Design review of a minibinder against L-threonylcarbamoyladenylate synthase

An aspartate on a strand, two places from a lysine, stood out in a site rich in basic residues. The target was L-threonylcarbamoyladenylate synthase from Gammaproteobacteria, and the binder was a 72-residue helical minibinder.

Target sequence: MKTLIEAKSPSTAAGWIKHEKVIAYPTEGVWGLGSLNKKHLIEELNKIKGRDKEKKYILLFQSIEHAFHRLDISHKFKDKINKLSKSFTTIIVPTHDETVAIRIPKYKVLIDLLDNVGSEIISTSANISGQPACKNISEVKKVFSNKIFGILALPLGGEKGPSRIFDVKNNSYVR

Starting binder: MRKATMESLRRRAAQGVPYESGVEEEIAALSGEERAKALRSVRIILAYVEDGELTPHEREFMRRALADLEAR

Folding the sequences together gives this model.
Amino acid sequence: MKTLIEAKSPSTAAGWIKHEKVIAYPTEGVWGLGSLNKKHLIEELNKIKGRDKEKKYILLFQSIEHAFHRLDISHKFKDKINKLSKSFTTIIVPTHDETVAIRIPKYKVLIDLLDNVGSEIISTSANISGQPACKNISEVKKVFSNKIFGILALPLGGEKGPSRIFDVKNNSYVR
Amino acid sequence: MRKATMESLRRRAAQGVPYESGVEEEIAALSGEERAKALRSVRIILAYVEDGELTPHEREFMRRALADLEAR
């Protein structure tokens, strides 16, 4: 049985991400999978998860300032988006013709990971399509052994589940 | 369909109410801004709500709603 490579340092895990690896990491409430925001890595994630065409990944940014510099968001929404970003909320931001979802983590492990990567990452829950997200390191290893490069083997950040989702254009929570 | 109506449809889907219970007709009655809001909401649910948070029935219910919302 092949064992996932483990790290207990966000710096080490960020090094894997910067070398274009798909890895698992703890989020506030569930285990996540992610990589650099590149087309071929998105395709790799799709294959790993068995994803439906309708599914999209969220962008994790270390700060709202990084998100605003990276994304072309209308100034009129920035105050509202900034306020939402301080809660455990995924924000569907108003952009041109595309749906773009962002989240600024509150969990220091994720912030440190992102700071060491130096850019946003694409992120999704650690699950095979149609199944619940992994709750612990043992489940991640069971499900994703031989499918991903490694795991940042640190605890979850204390939330009970996934974030809320707010749609800025419709001015309402999706969930 | 209004935002409150989408919450009602999602609740019915979670309770196992069959899609054939009149949902197609409710969607067909939507027009203009309310139809656009419903379509956007269903797309966002299918794109970003985790698979483990929806039962197979709920997921299929939303896929059918999407198809009916796009059928125009």

All structures and rankings were predictions from modeled interfaces, not measurements.

At the start, the binder's third helix placed Arg40 against that aspartate, Asp167, and Ile44 and Tyr48 against the target's strands. The following loop brought acidic side chains to the target's Lys55 and Arg175. Each candidate was made from and compared with the reference, the best design so far.

1. R40V replaced the third-helix arginine that formed a salt bridge with the target's Asp167 and lay against Lys169 and Asn170. The candidate ranked worse. It could not be placed reliably on the target, but a short, uncharged valine presumably could not replace the bridge.

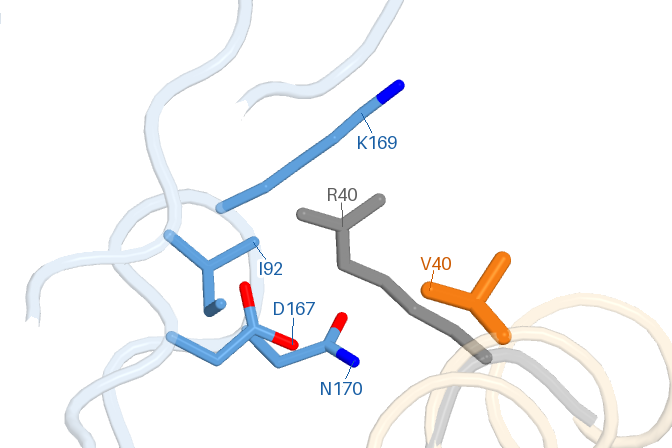
R40V beside target Asp167, Lys169 and Asn170, with the old side chain gray, the new one orange and target residues blue. Dashes in these pictures mark polar contacts in a single prediction; only those that persist from model to model count as bonds in the text.

2. A47W enlarged a third-helix alanine that touched the target's Lys56 and shared a backbone hydrogen bond with it. The ranking hardly moved, and the reference stayed. Tryptophan kept both contacts and reached target Thr99, a gain perhaps offset by contacts lost with Ser172 and Gly130.

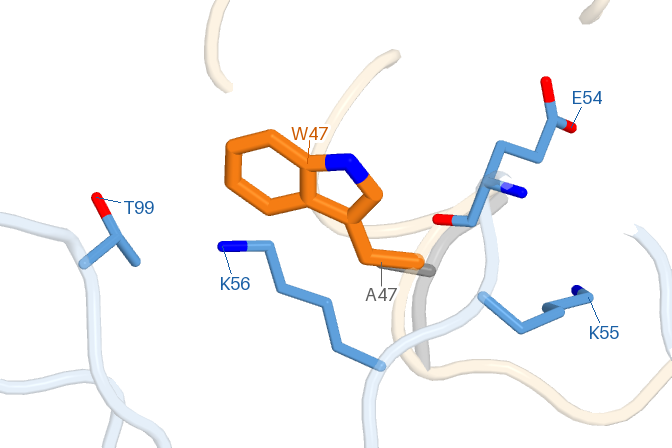
A47W with target Lys56 and Thr99.

3. R10I removed a first-helix arginine that hydrogen-bonded to the backbone of target Val174. This candidate ranked better and became the reference. Isoleucine only grazed Val174, but binder Glu50 traded its hydrogen bond to target Ser125 for one to Thr124 and salt bridges with Lys49 and Arg51. Those distant gains may have outweighed lost contacts with target Ile58 and Glu54.

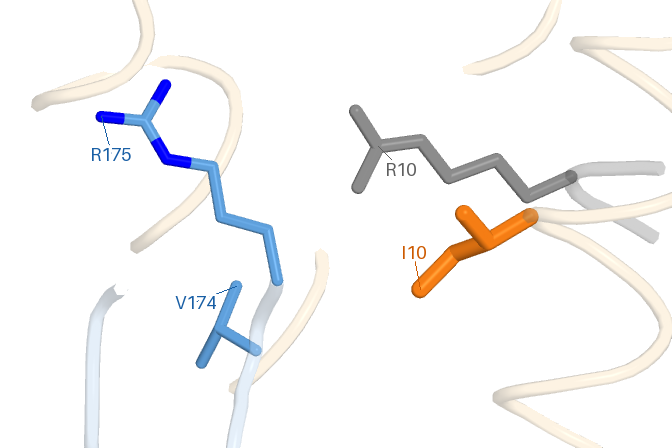
R10I near target Val174 and Arg175.

4. I45Y put an aromatic ring where a third-helix isoleucine rested on target Val174. It ranked better and was carried forward. Tyrosine stayed on Val174, while binder Arg40, Tyr48 and Val49 gained contacts with target Asn170, Ile58 and Arg175, respectively. The larger side chain may have seated the helix more snugly.

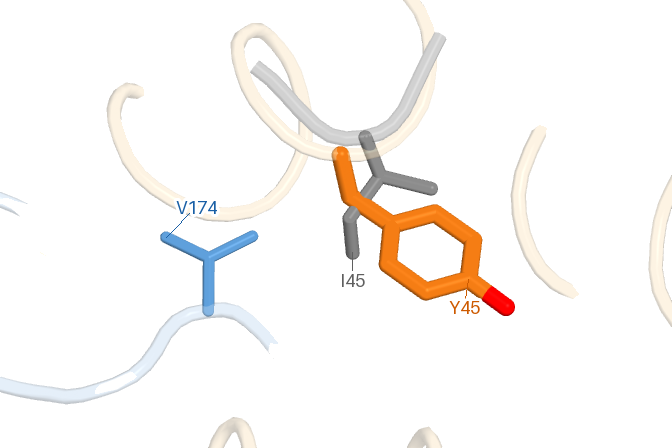
I45Y beside target Val174.

5. L46P and E50F came together. Binder Leu46, in the third helix, had hydrogen-bonded through its backbone to target Lys55, and loop residue Glu50 had engaged Lys49, Arg51, Thr124 and Ser125. The pair ranked far worse and gave no dependable binding geometry. Proline could have distorted the helix, and phenylalanine could not form salt bridges, but their effects were not separated.

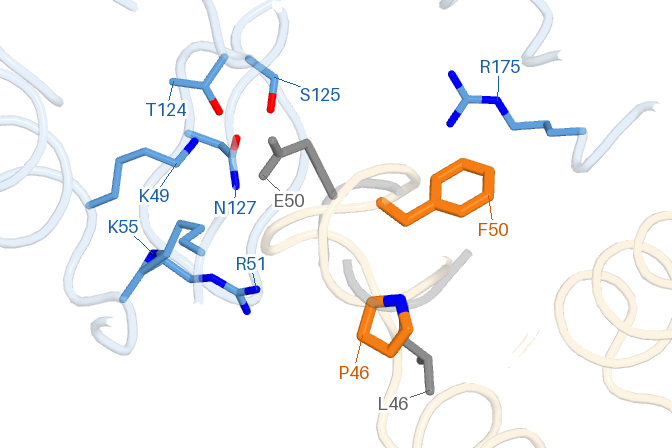
L46P and E50F with target Lys49, Arg51, Lys55 and Thr124.

6. A47E added a charge where the binder's alanine shared a backbone hydrogen bond with target Lys56. It ranked about level with the reference and was not kept. Glutamate preserved the bond and leaned on Lys56 without a salt bridge. As with tryptophan, the backbone seemed to matter more than the side chain.

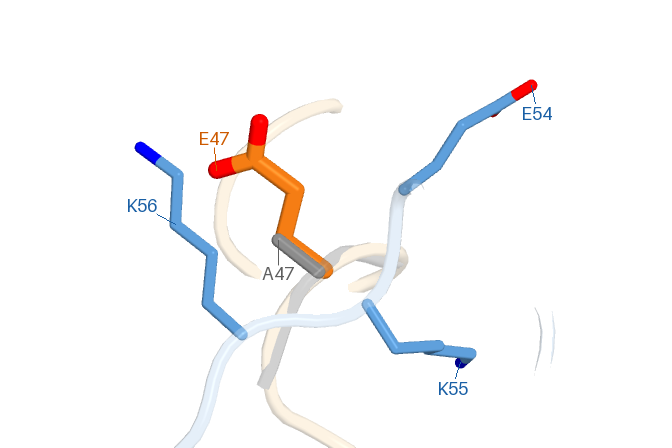
A47E near target Glu54, Lys55 and Lys56.

7. G52T gave a side chain to a binder loop glycine that brushed target Asn127, Gln131 and Pro132. The result ranked worse. Threonine pressed against Pro132, but binder Glu50 lost its bridge to target Lys49, and binder Asp51 its hydrogen bond to Ser129. A branched residue may have strained a loop shape suited to glycine.

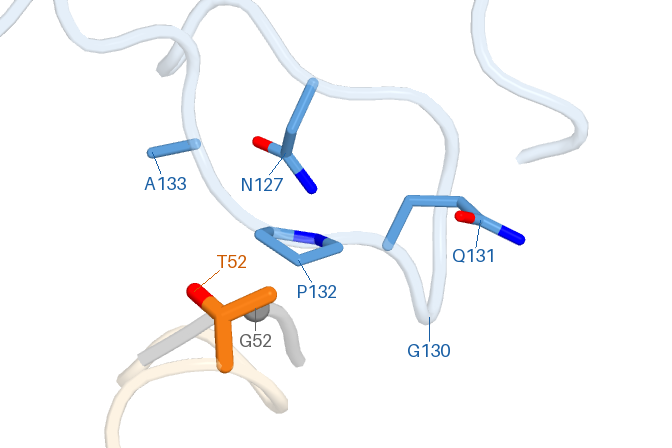
G52T with target Asn127, Gln131 and Pro132.

8. R40K and Y48W altered the binder's partner for Asp167 and the third-helix tyrosine lying against target Lys56, Ile58, Ile92 and Ala101. Together they ranked far worse. Lysine held no lasting contact, and tryptophan left Ile58 while gaining Thr99 and Val100. Binder Lys37 and Ile44 also lost contacts. Shorter reach, a bulkier ring or both could have been responsible.

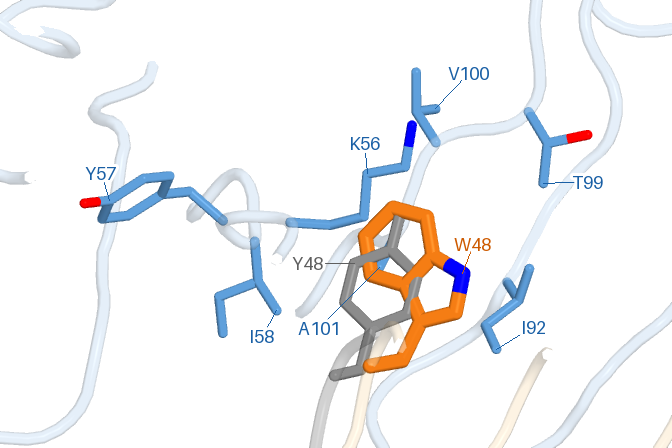
Y48W among target Ile58, Ile92, Thr99 and Ala101.

9. G52N placed an amide at the loop glycine that skimmed target Asn127, Gln131 and Pro132. It ranked worse, although asparagine touched Gln131 and Pro132 and hydrogen-bonded to the Gln131 backbone. Binder Asp51 again lost target Ser129. Both replacements suggested that glycine's conformational freedom was worth more than added contacts.

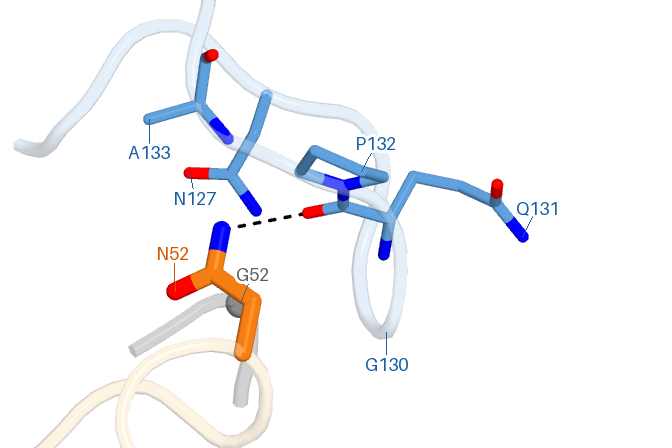
G52N beside target Gln131 and Pro132.

10. K37R exchanged a third-helix lysine that touched target Asn170 and hydrogen-bonded to it through the binder backbone. The rank was essentially unchanged, so the reference stood. Arginine added a hydrogen bond to the Asn170 backbone, but binder Arg40 lost its contact with that residue, possibly an even trade.

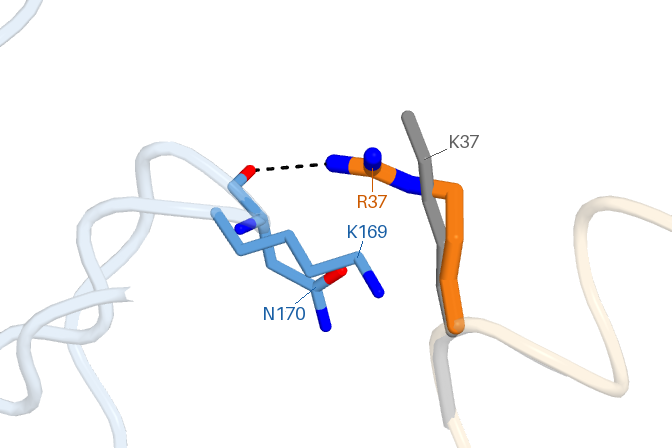
K37R near target Lys169 and Asn170.

11. K37R and S41R changed two third-helix residues that both hydrogen-bonded to target Asn170. This combination ranked worse. Arg41 merely rested on Asn170, Arg37 had no stable partner, and binder Ile44 came away from target Asp167 and Val174. Since K37R alone had been neutral, crowding by Arg41, by itself or with Arg37, was a plausible cause.

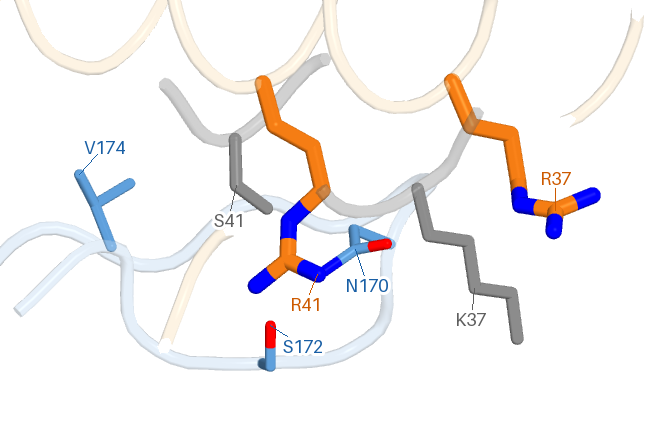
K37R and S41R with target Asn170, Ser172 and Val174.

12. R40Y and S41H put rings in place of the arginine bridging to target Asp167 and the serine bonded to Asn170. The candidate ranked far worse. Each new residue hydrogen-bonded to its predecessor's partner, but the salt bridge disappeared, and binder Lys37 and Ile44 lost Asn170 and Asp167, respectively. The missing charge probably contributed, though this pair could not isolate it.

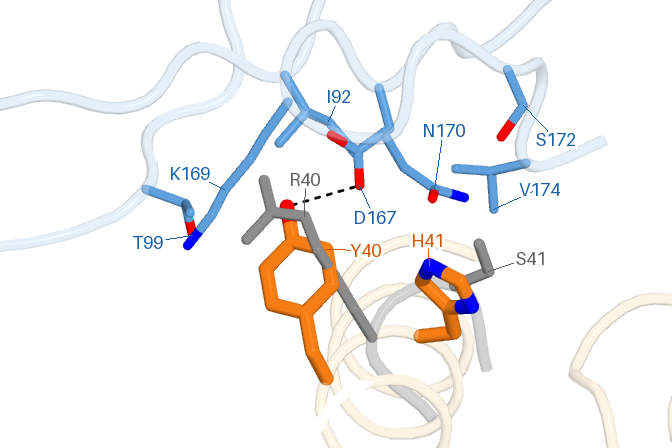
R40Y and S41H with target Asp167, Lys169 and Asn170.

13. R40E reversed the charge of the arginine, which paired with target Asp167 but sat near the like-charged Lys169. The reversal ranked worse. Glutamate bridged to Lys169 and hydrogen-bonded to Asn170, yet neither it nor binder Ile44 now touched Asp167. Pairing with the lysine apparently did not make up for leaving the aspartate.

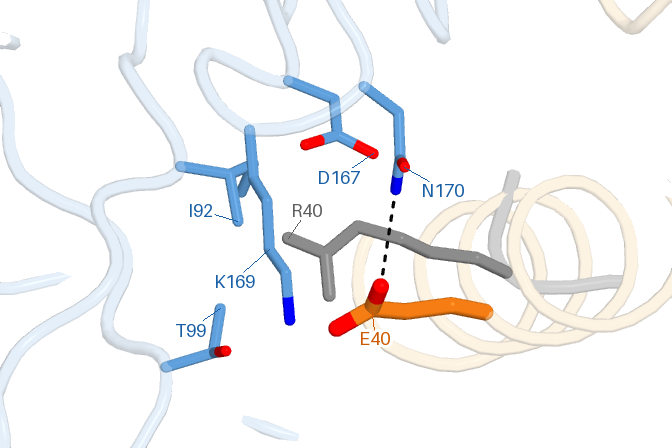
R40E near target Asp167, Lys169 and Asn170.

14. S41N and R59K replaced the serine hydrogen-bonded to target Asn170 and a fourth-helix arginine with no persistent target contact. They ranked worse than the reference. Asparagine kept the bond and lysine remained unengaged, so the contacts did not explain the decline.

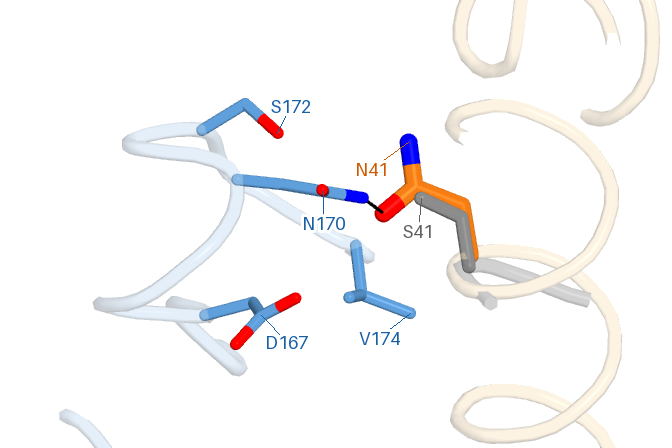
S41N beside target Asp167, Asn170 and Ser172.

15. M6I and A38L changed a first-helix methionine that grazed target Val174 and a third-helix alanine with no regular target partner. The pair ranked better and became the reference. Ile6 lightly touched Tyr173 and Val174, Leu38 gained no partner, and binder Asp51 lost its bond to target Ser129. These contacts did not account for the gain; improved packing within the binder was one possibility, and neither substitution could be credited alone.

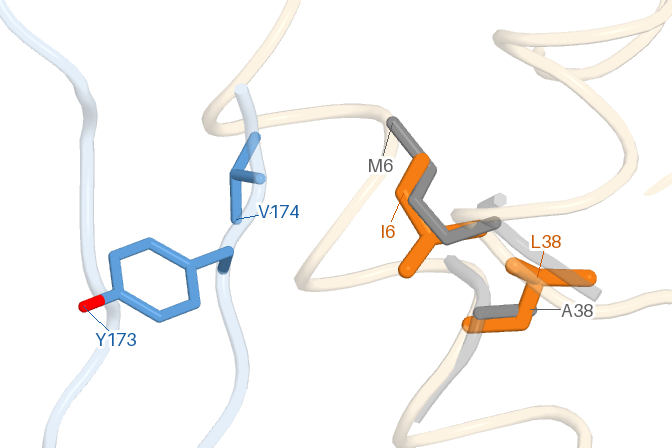
M6I and A38L with target Tyr173 and Val174.

16. R40E was made on the new reference, where the arginine still bridged to target Asp167. Once more it ranked worse. Glutamate engaged Lys169 and Asn170, while binder Lys37 lost its hydrogen bond to Asn170 and Ile44 its contact with Asp167. The repeat supported the inference that an acid was poorly suited to facing the aspartate.

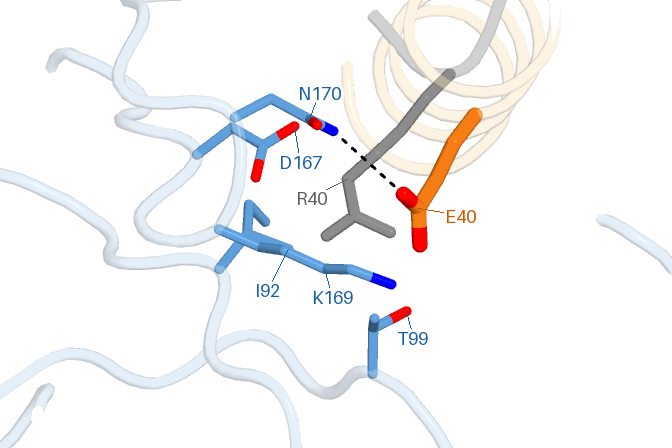
R40E with target Asp167, Lys169 and Asn170.

17. R40Y, this time alone, replaced the same partner of target Asp167. It ranked far worse. Tyrosine hydrogen-bonded to Asp167 and touched Lys169 and Asn170, but binder Ile44 and Tyr48 lost target Asp167 and Ile58, respectively. A large drop therefore did not require S41H. The rigid, neutral ring probably disturbed neighboring packing as well as removing the salt bridge.

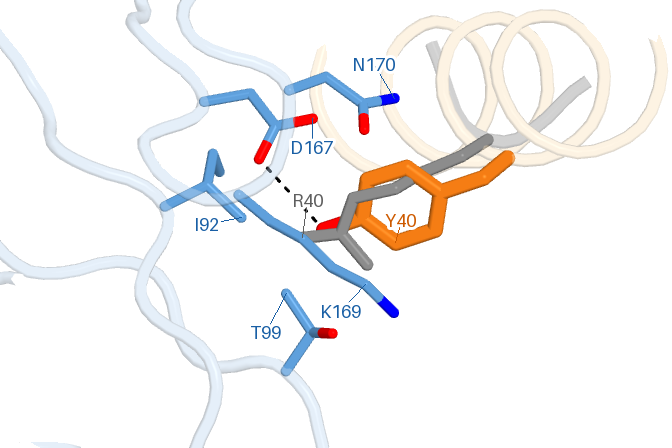
R40Y beside target Asp167, Lys169 and Asn170.

Candidate 15 was the best overall, carrying M6I, R10I, A38L and I45Y. It ranked far better than the starting design, and its interface was predicted with confidence.

Final binder: MRKATIESLIRRAAQGVPYESGVEEEIAALSGEERAKLLRSVRIYLAYVEDGELTPHEREFMRRALADLEAR

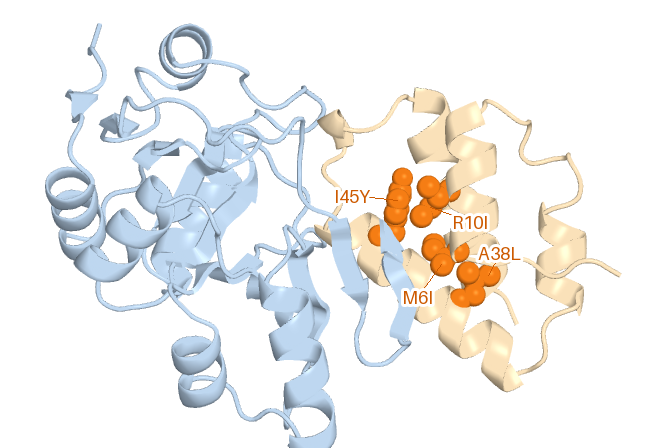
The final complex, with the target pale blue, the binder pale orange and side chains that differ from the start as orange spheres.

The predictions favored an interface carried by the binder's third helix and the following loop. On the helix, they favored arginine at 40 facing target Asp167, a small hydrogen-bonding serine at 41 beside Asn170, and tyrosine at 45 on Val174. Binder Ile44 and Tyr48 supplied nonpolar and aromatic packing around target Ile92, though neither was varied alone. In the loop, the best design kept glycine at 52 and acids at 50, 51 and 53, which met the target's Lys49 and Arg51, its Lys55 and its Arg175, respectively. At the periphery, isoleucine at 10 was favored, as was Ile6 together with Leu38.

Binder positions 37 and 47 tolerated the single substitutions tried, without benefit. The predictions argued against replacing Arg40, especially with tyrosine, and against adding a side chain at 52. They also disfavored L46P with E50F, R40K with Y48W, and every pair that enlarged Ser41.